User: The target is the SCP-2 sterol transfer family protein from Marinomonas spartinae.

Target sequence: MSEVKAVFDAMLGRFDADEADDMSAVFQFDMDEGEHYHLSIEDGKCALAEGEHDDPTVTLEMDLQTLKDVMSGELDGMAAFMQGKIRADGDVMLATKLTQIFPH

Starting nanobody, numbered sequentially along the chain: EVQLQASGGGLVQPGGSLRLSCAASGITLDGVILSWYRQAPGKQREVVATIFVDGYTNYQDSVEGRFTISRDMAKNTVYLQMNSLKPEDTAVYFCNALRYNGTLQDYWGQGTQVTVSS

Computed backbone of the complex, before any changes:
């Protein structure tokens, strides 16, 4: 299991279904290290899959260290987003909800 | 009080152009992320274009090459230049500003109707 996959597995375990109650979205993660994952949210459920989704709601680009720092709480996720350490393509408003849906 | 006032919509023929404007008050545009969204009848609101704090821009695939988001810091205004308009671009267009100072603040403008029809 890759280090990147392990981080996404841990992230999935933090999923807050109450925060995602009415959400229908696909978060595509394109890691600078070359791996791709997506999290699909519907009906208060979240599923992780490897690869590129055909029609993501938002695509996020970051390096693994940034993802790890945000998930550990060492880096404020919104600050990382505003500083350009996390780049978003697609529904930017949805991207701001990540820290609520996957709290550290 | 932060206010965003969107304007510039109207009726235009296919292939035509419009420039939407969103004038901000109570907030400066430096340090914020600015987006245009649209909502067509019977559809969910969708992001069209975003300009980030450092000036980087992203576009929805269907409008890339046709639409341009820009901002004028002196006029405190964000723009959406819409060229080569198609009937599928018909929607109410909304501007949005995101600011973060330890608390996320999002602001929405009133919508402006864009109708592309012969």
């Amino acid at each position: 299991m890759s280090e990147v996959k392990a981080v996404f597995d841990a992230m999935l375990g933090r999923f807050d279904a109450d925060e995602a109650d009415d959400m229908s979205a696909v978060f595509q993660f394109d890691m600078d290290e070359g791996e791709h994952y997506h999290l699909s949210i519907e009906d208060g459920k979240c599923a992780l899959a490897e690869g590129e989704h055909d029609d993501p709601t938002v695509t996020l680009e970051m390096d693994l260290q940034t993802l790890k720092d945000v998930m550990s709480g060492e880096l404020d996720g919104m600050a990382a987003f505003m500083q350009g350490k996390i780049r978003a393509d697609g529904d930017v408003m949805l991207a701001t909800k990540l820290t609520q849906i996957f709290p550290h | 009080e932060v206010q965003l006032q969107a304007s510039g919509g109207g009726l235009v023929q296919p292939g035509g152009s419009l420039r939407l404007s969103c004038a901000a008050s109570g907030i400066t545009l430096d340090g914020v992320i600015l987006s245009w969204y649209r909502q067509a009848p019977g559809k969910q609101r969708e992001v069209v274009a975003t300009i980030f704090v450092d000036g980087y821009t992203n576009y929805q695939d269907s409008v890339e090459g046709r639409f341009t988001i820009s901002r004028d810091m002196a006029k405190n205004t964000v723009y959406l230049q819409m060229n080569s308009l198609k009937p599928e671009d018909t929607a109410v267009y909304f501007c949005n500003a995101l600011r973060y100072n330890g608390t996320l603040q999002d602001y929405w403008g009133q919508g402006t109707q864009v109708t592309v029809s012969s």

All structures and binding changes here are computed predictions, not laboratory measurements.

What happens when the nanobody takes Tyr56Gln in CDR2 and Tyr100Val in CDR3?

Expert: This design is predicted to bind more weakly than the starting nanobody, which remains the current lead. Originally, Tyr56 rests against target Arg87, while Tyr100 hydrogen-bonds to target Asp76 and covers Met78, Ala79 and Met82. The mutant cannot be placed reliably. Losing two broad aromatic surfaces plausibly hurts, but their effects cannot be separated.

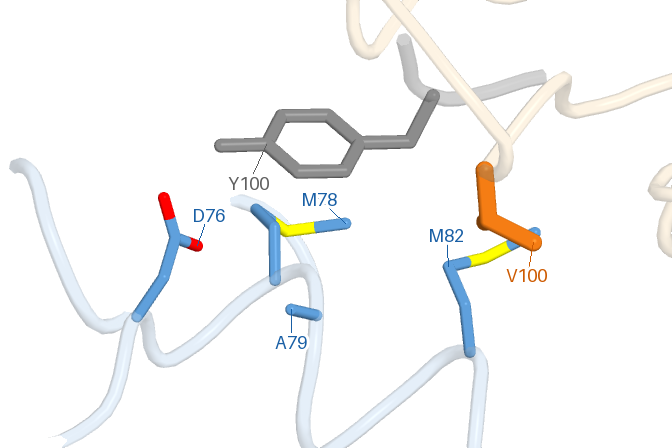
Tyr100Val laid onto the earlier pose near target Asp76, Met78, Ala79 and Met82, with the old side chain gray, the new one orange and target residues blue. These views use one predicted model apiece and draw its polar contacts as dashes; the description keeps to bonds found in a majority of the models.

User: What about Tyr100Arg with Asp106Ser, both in CDR3?

Expert: The pair makes a poorer predicted binder and is dropped. It replaces the ring covering the target's largely nonpolar patch around Met82, along with the aspartate beside target Met93. Arginine could in principle pair with target Asp76, but no dependable pose emerges to support that, and either mutation could be responsible.

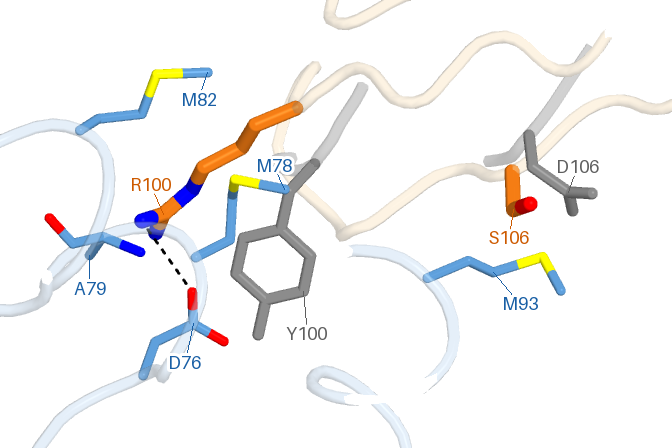
Tyr100Arg and Asp106Ser with target Asp76, Met78, Ala79, Met82 and Met93.

User: And Asp106Ile alone?

Expert: It is predicted to bind more tightly and becomes the current lead. Both side chains contact target Met93, but isoleucine offers that greasy residue a hydrocarbon surface in place of a charge, probably a better match. Elsewhere, binder Phe52 gains contact with target Val92, while binder Asp54 loses its salt bridge to target Arg87.

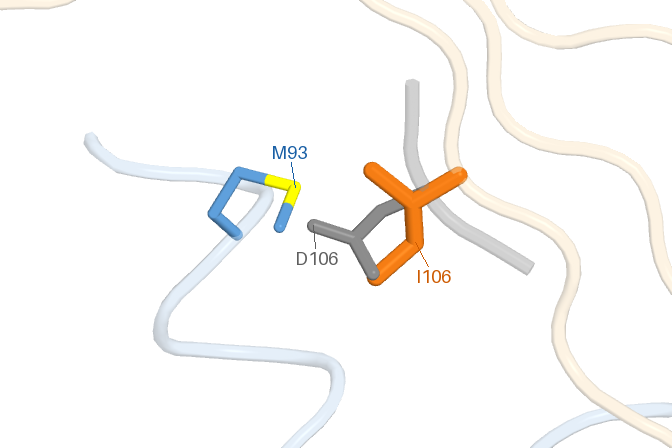
Asp106Ile beside target Met93.

User: Keeping Ile106, what do Asp54Pro in CDR2 and Arg99Tyr in CDR3 do?

Expert: Together they are predicted to be beneficial, and both join the current lead. Neither old residue has a consistent target contact. Pro54 only grazes target Met82, Gln83 and Gly84, and Tyr99 just brushes Met82. Binder Val53 now meets Met82 too, although the framework loses Tyr37's hydrogen bond to the target Met93 backbone and Val47's contact with target Gly90. The benefit may come from loop shape, but neither mutation can be credited alone.

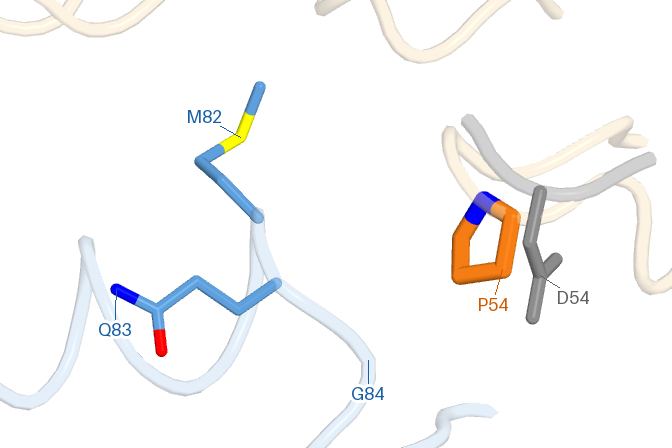
Asp54Pro near target Met82, Gln83 and Gly84.

User: How does Asn96Asp in CDR3 fare?

Expert: By the model, it is much less likely to bind, so Asn96 stays. The asparagine makes only glancing contact with target Met93, and the mutant's placement is uncertain. Aspartate is nearly the same size, which suggests that the cost lies in putting a charge beside a nonpolar part of the interface.

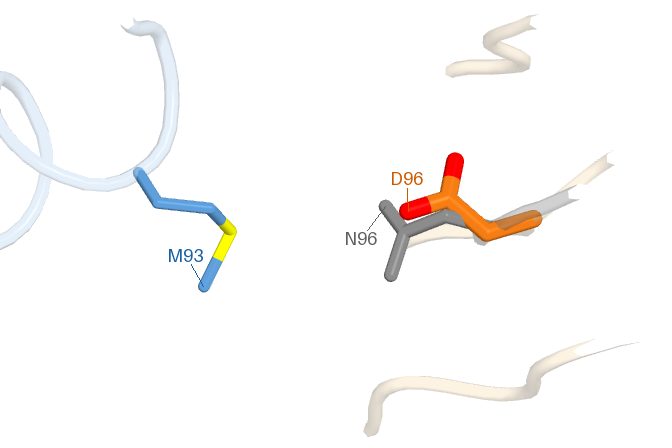
Asn96Asp near target Met93.

User: What does Asn58Ile in CDR2 do?

Expert: It is predicted to be strongly deleterious and is not kept. Asn58 hydrogen-bonds to the backbone of target Ala88 and lies against Asp89 on the same strand. Isoleucine retains only the Asp89 contact. A branched, wholly nonpolar side chain may be a poor neighbor for this acidic stretch.

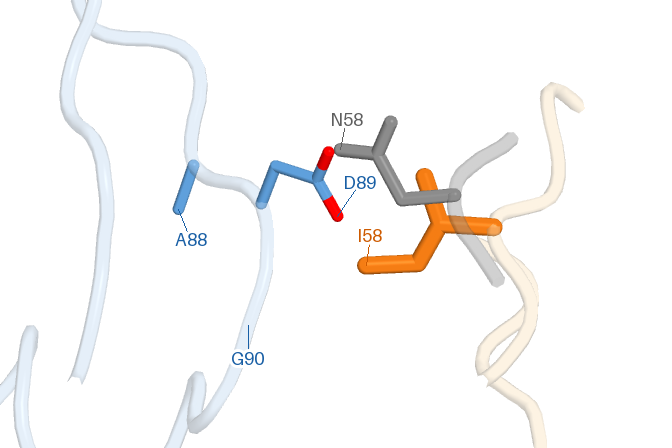
Asn58Ile alongside target Ala88, Asp89 and Gly90.

User: And Leu104Met in CDR3?

Expert: That design is a far poorer predicted binder, so the leucine remains. In the current lead, Leu104 touches target Met78 and Thr96, both in helices. With methionine, the model finds no convincing arrangement. Both residues are hydrophobic, so leucine's branched shape may matter, but the contacts do not explain so large a drop.

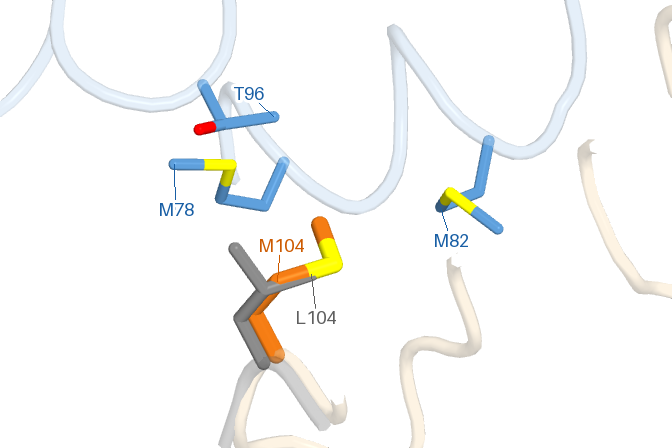
Leu104Met with target Met78, Met82 and Thr96.

User: What happens with Asn58Tyr and Asn96Lys together?

Expert: Binding is predicted to be much weaker, and neither is carried forward. A bulky ring replaces the amide bonded to the target Ala88 backbone, while a positive charge replaces the amide near target Met93. The new contacts are uncertain. The result fits a dislike of charge at binder position 96, though the tyrosine could also be responsible.

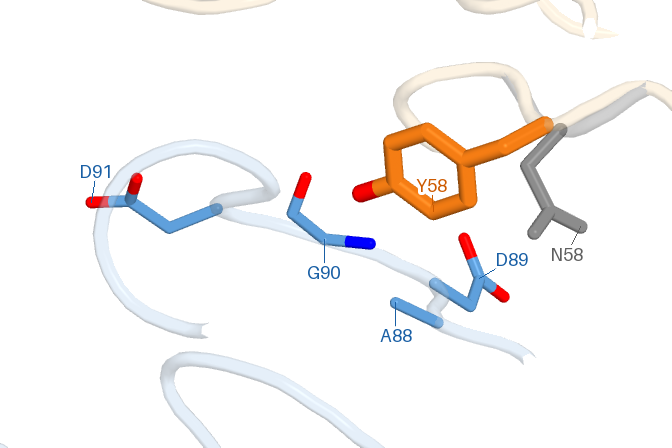
Asn58Tyr laid onto the earlier pose beside target Ala88, Asp89, Gly90 and Asp91.

User: How about Leu98Phe in CDR3?

Expert: The model makes this design much less likely to bind, and Leu98 stays. Leucine sits against target Met93, whereas phenylalanine reaches Val92 and Thr96 as well. Touching more of that target helix need not mean fitting it better: the rigid ring may be the wrong shape for a space that suits leucine.

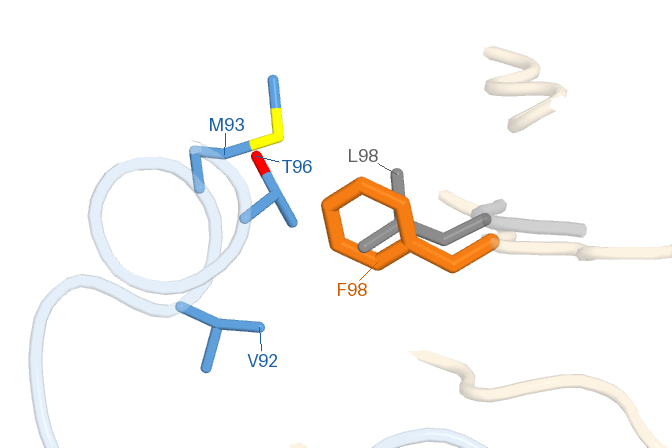
Leu98Phe against target Val92, Met93 and Thr96.

User: What is the prediction for Asn58Leu?

Expert: It is predicted to bind far more weakly, leaving the current lead unchanged. Leucine roughly resembles asparagine in outline, but its side chain cannot hydrogen-bond to the target Ala88 backbone, and no trustworthy pose results. As with isoleucine, plain hydrocarbon seems ill suited to the surroundings of target Asp89.

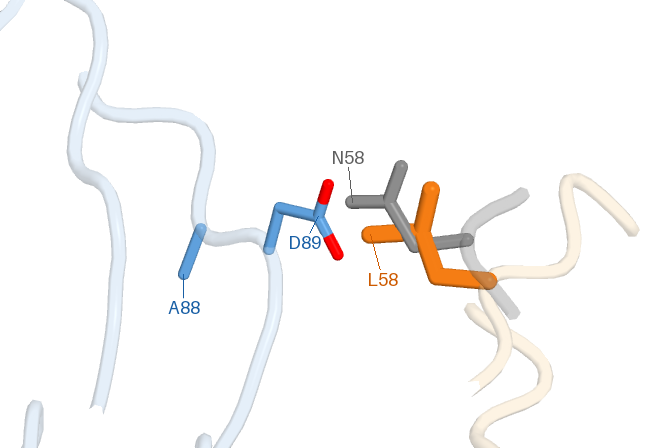
Asn58Leu near target Ala88 and Asp89.

User: And for Leu98Lys?

Expert: This mutation is predicted to be highly deleterious and is discarded. The nanobody shifts, with Lys98 meeting target Phe81 instead of Met93. Binder Phe52 moves from target Phe81 and Ala88 to Gly84 and Arg87, and binder Asn58 loses its packing against target Asp89. A new backbone hydrogen bond between binder Val53 and target Met82 does not compensate. Lysine's charge probably disrupts a nonpolar contact that helps position the nanobody.

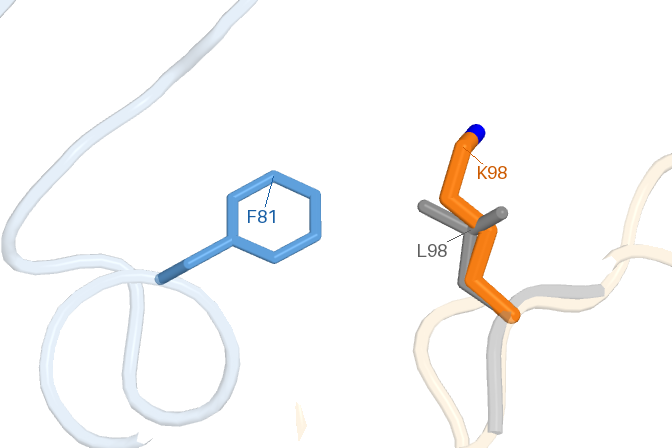
Leu98Lys beside target Phe81, with the old binder laid onto the new pose.

User: What does Asn58Arg do?

Expert: It gives a better predicted binder, which becomes the current lead. Arg58 keeps the contact with target Asp89 but gives up the hydrogen bond to Ala88, so that bond appears dispensable. Binder Leu104 also loses touch with target Met78. Unlike isoleucine or leucine, arginine has a positive tip that may suit the acidic neighborhood, although this structure shows no salt bridge to Asp89.

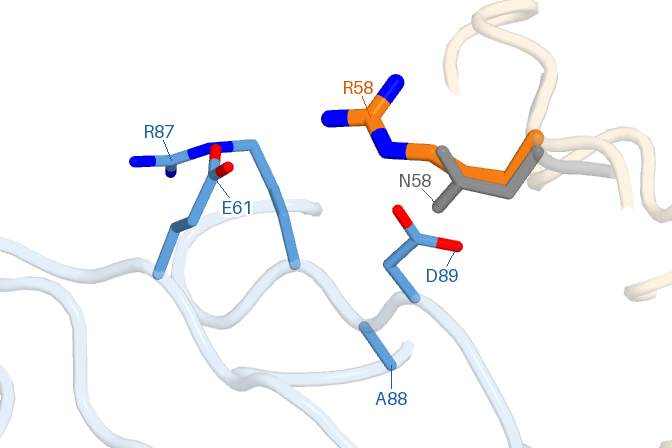
Asn58Arg with target Glu61, Arg87, Ala88 and Asp89.

User: With Arg58 in place, how does Tyr56Pro fare?

Expert: Predicted binding is much weaker, so Tyr56 is retained. Its ring lies against target Arg87, while proline makes no lasting contact. Binder Ile33 and Val53 also lose target Met82, and binder Phe52 loses target Ala88, despite new framework contacts with target Gly90 and Asp91. Both removing the ring and constraining the backbone could unsettle CDR2.

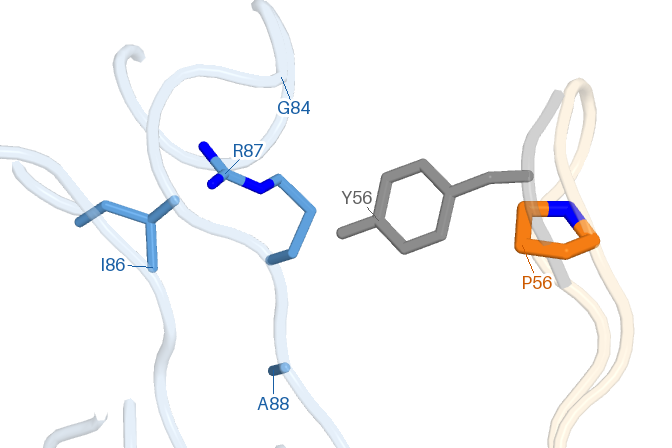
Tyr56Pro near target Gly84, Ile86, Arg87 and Ala88.

User: What about Thr50Glu in CDR2 combined with Leu98Phe?

Expert: The combination is far less likely to bind, by the model, and is set aside. Thr50 and Leu98 normally meet target Val92 and Met93, respectively, but the mutant has no well-defined placement. Glutamate seems a poor partner for valine, yet Leu98Phe is already predicted to be very harmful alone, so the effect of Thr50Glu is unknown.

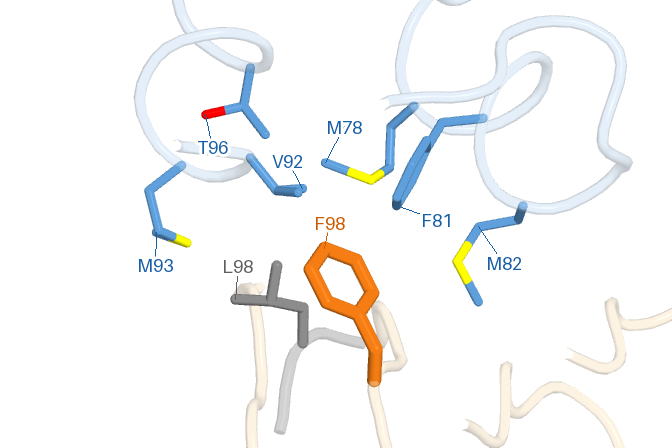
Leu98Phe with target Met78, Phe81, Met82, Val92, Met93 and Thr96.

User: And Tyr56His?

Expert: It is a much poorer predicted binder, and the current lead stands. Histidine fails to hold tyrosine's contact with target Arg87. As with proline, binder Phe52 loses target Ala88 and binder Val53 loses target Met82. Binder Arg58 gains a salt bridge to target Asp89 and binder Val47 reaches target Gly90, without rescuing the design. Tyrosine's larger ring may help seat the whole loop.

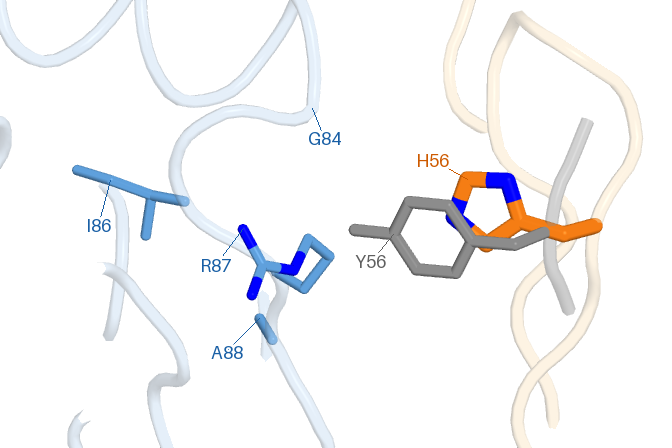
Tyr56His beside target Gly84, Ile86, Arg87 and Ala88.

User: What happens with Ile33Leu in CDR1 and Pro54Ser in CDR2?

Expert: The pair is predicted to be strongly deleterious, so neither is adopted. Leu33 touches target Phe81 and Met82 just as isoleucine does, and Ser54 contacts target Gln83 and hydrogen-bonds to its backbone. However, binder Phe52 trades target Ala88 and Val92 for Met82, Gln83 and Gly84, and binder Arg58 leaves target Asp89. That rearrangement may outweigh the new bond, whichever mutation drives it.

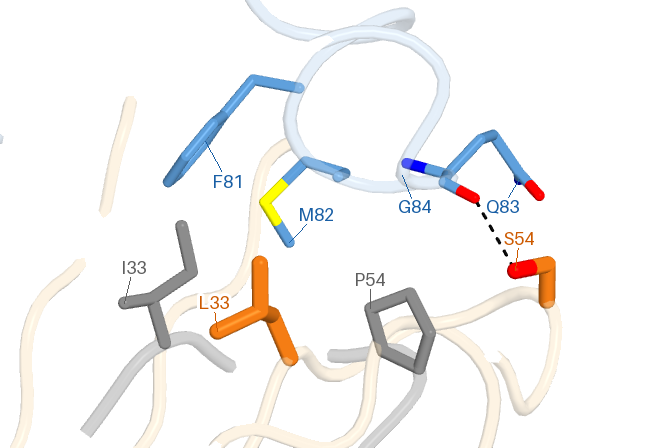
Ile33Leu and Pro54Ser with target Phe81, Met82, Gln83 and Gly84.

User: How do Tyr56His and Leu98Arg behave together?

Expert: This design is predicted to bind much more weakly and is dropped. It replaces the side chains resting on target Arg87 and Met93, and the model cannot settle on a complex. Tyr56His alone could account for the result, though arginine may also repeat lysine's apparent problem of bringing charge to a nonpolar site.

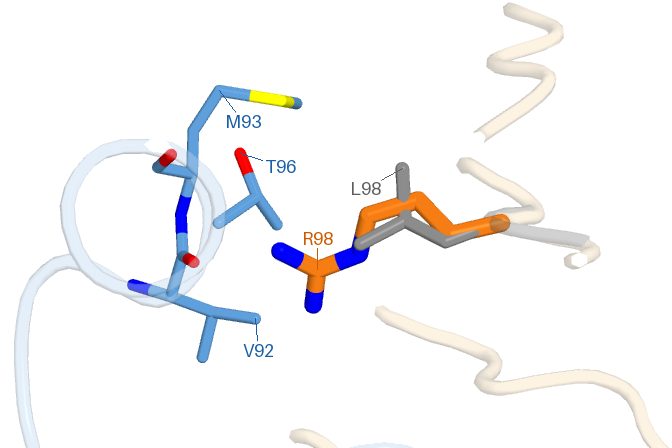
Leu98Arg laid onto the earlier pose near target Val92, Met93 and Thr96.

User: What about Phe52Trp in CDR2 with Ile106Phe in CDR3?

Expert: By the model, binding is much less likely, so neither is kept. Phe52 contacts target Phe81, Ala88 and Val92. Tryptophan keeps Phe81 and hydrogen-bonds to its backbone, but otherwise meets target Met82, Gly84 and Arg87. Phe106 still touches target Met93, while binder Leu98 no longer does. Among other changes, binder Arg58 leaves target Asp89 and approaches the like-charged Arg87. The larger rings may crowd their neighbors, though their separate effects are unresolved.

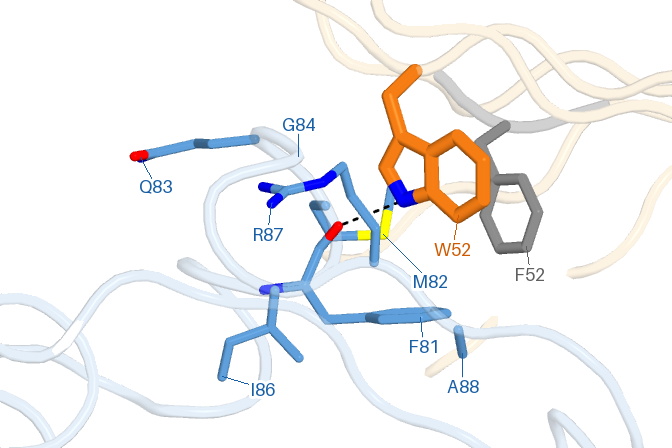
Phe52Trp among target Phe81, Met82, Gly84, Arg87 and Ala88.

User: And Phe52Ile with Leu104Ser?

Expert: The result is a far poorer predicted binder, and the current lead is unchanged. The design removes the ring spanning target Phe81, Ala88 and Val92, plus the leucine against target Thr96. Its pose is too uncertain to interpret. Lost hydrophobic surface is a reasonable explanation at either position.

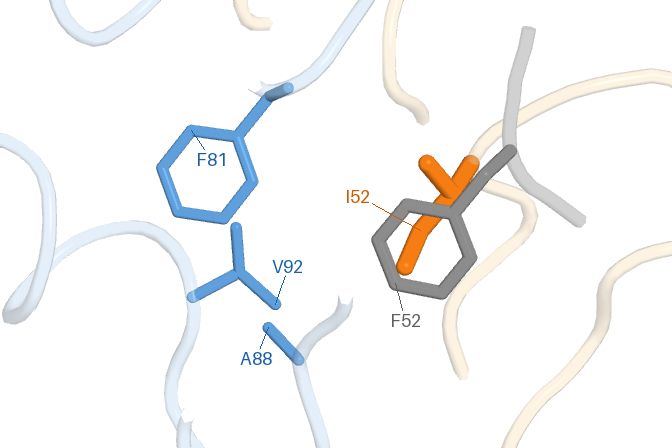
Phe52Ile near target Phe81, Ala88 and Val92.

User: Which design is best overall?

Expert: The one carrying Asp54Pro, Asn58Arg, Arg99Tyr and Asp106Ile, which is predicted to bind far more tightly than the starting nanobody and has a confidently modelled interface.

Its sequence is: EVQLQASGGGLVQPGGSLRLSCAASGITLDGVILSWYRQAPGKQREVVATIFVPGYTRYQDSVEGRFTISRDMAKNTVYLQMNSLKPEDTAVYFCNALYYNGTLQIYWGQGTQVTVSS

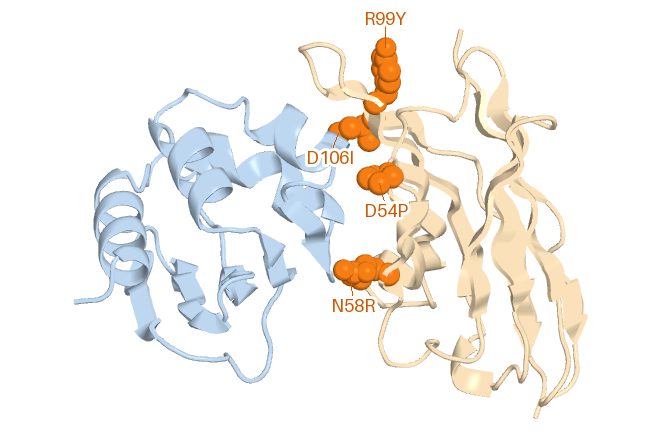
The whole final complex, with the target pale blue, the binder pale orange and the side chains that differ from the start as orange spheres.

User: What does this target want from a binder?

Expert: The predictions favor well-fitted nonpolar side chains over the target's helical residues. Binder Ile33 and Val53 meet target Met82, binder Phe52 spans target Phe81 and Val92 with Thr50 also touching that valine, and binder Leu98 and Ile106 share target Met93. Binder Leu104 rests on target Thr96, while binder Tyr100 combines broad packing with a hydrogen bond to target Asp76. Along the target strand, they favor tyrosine at binder position 56 against Arg87 and arginine at 58 beside Asp89. Binder Pro54 and Tyr99 are supported only as a pair, and the evidence for keeping Ile33, Thr50, Phe52 and Tyr100 also comes from combined mutations.

On the binder, the predictions disfavor charge at 96 or 98, aspartate at 106, purely aliphatic residues at 58, and proline or histidine at 56. Even hydrophobic swaps such as Leu98Phe and Leu104Met fare badly, suggesting that shape matters as well as greasiness, and that an added contact is worth little if it disturbs the surrounding fit.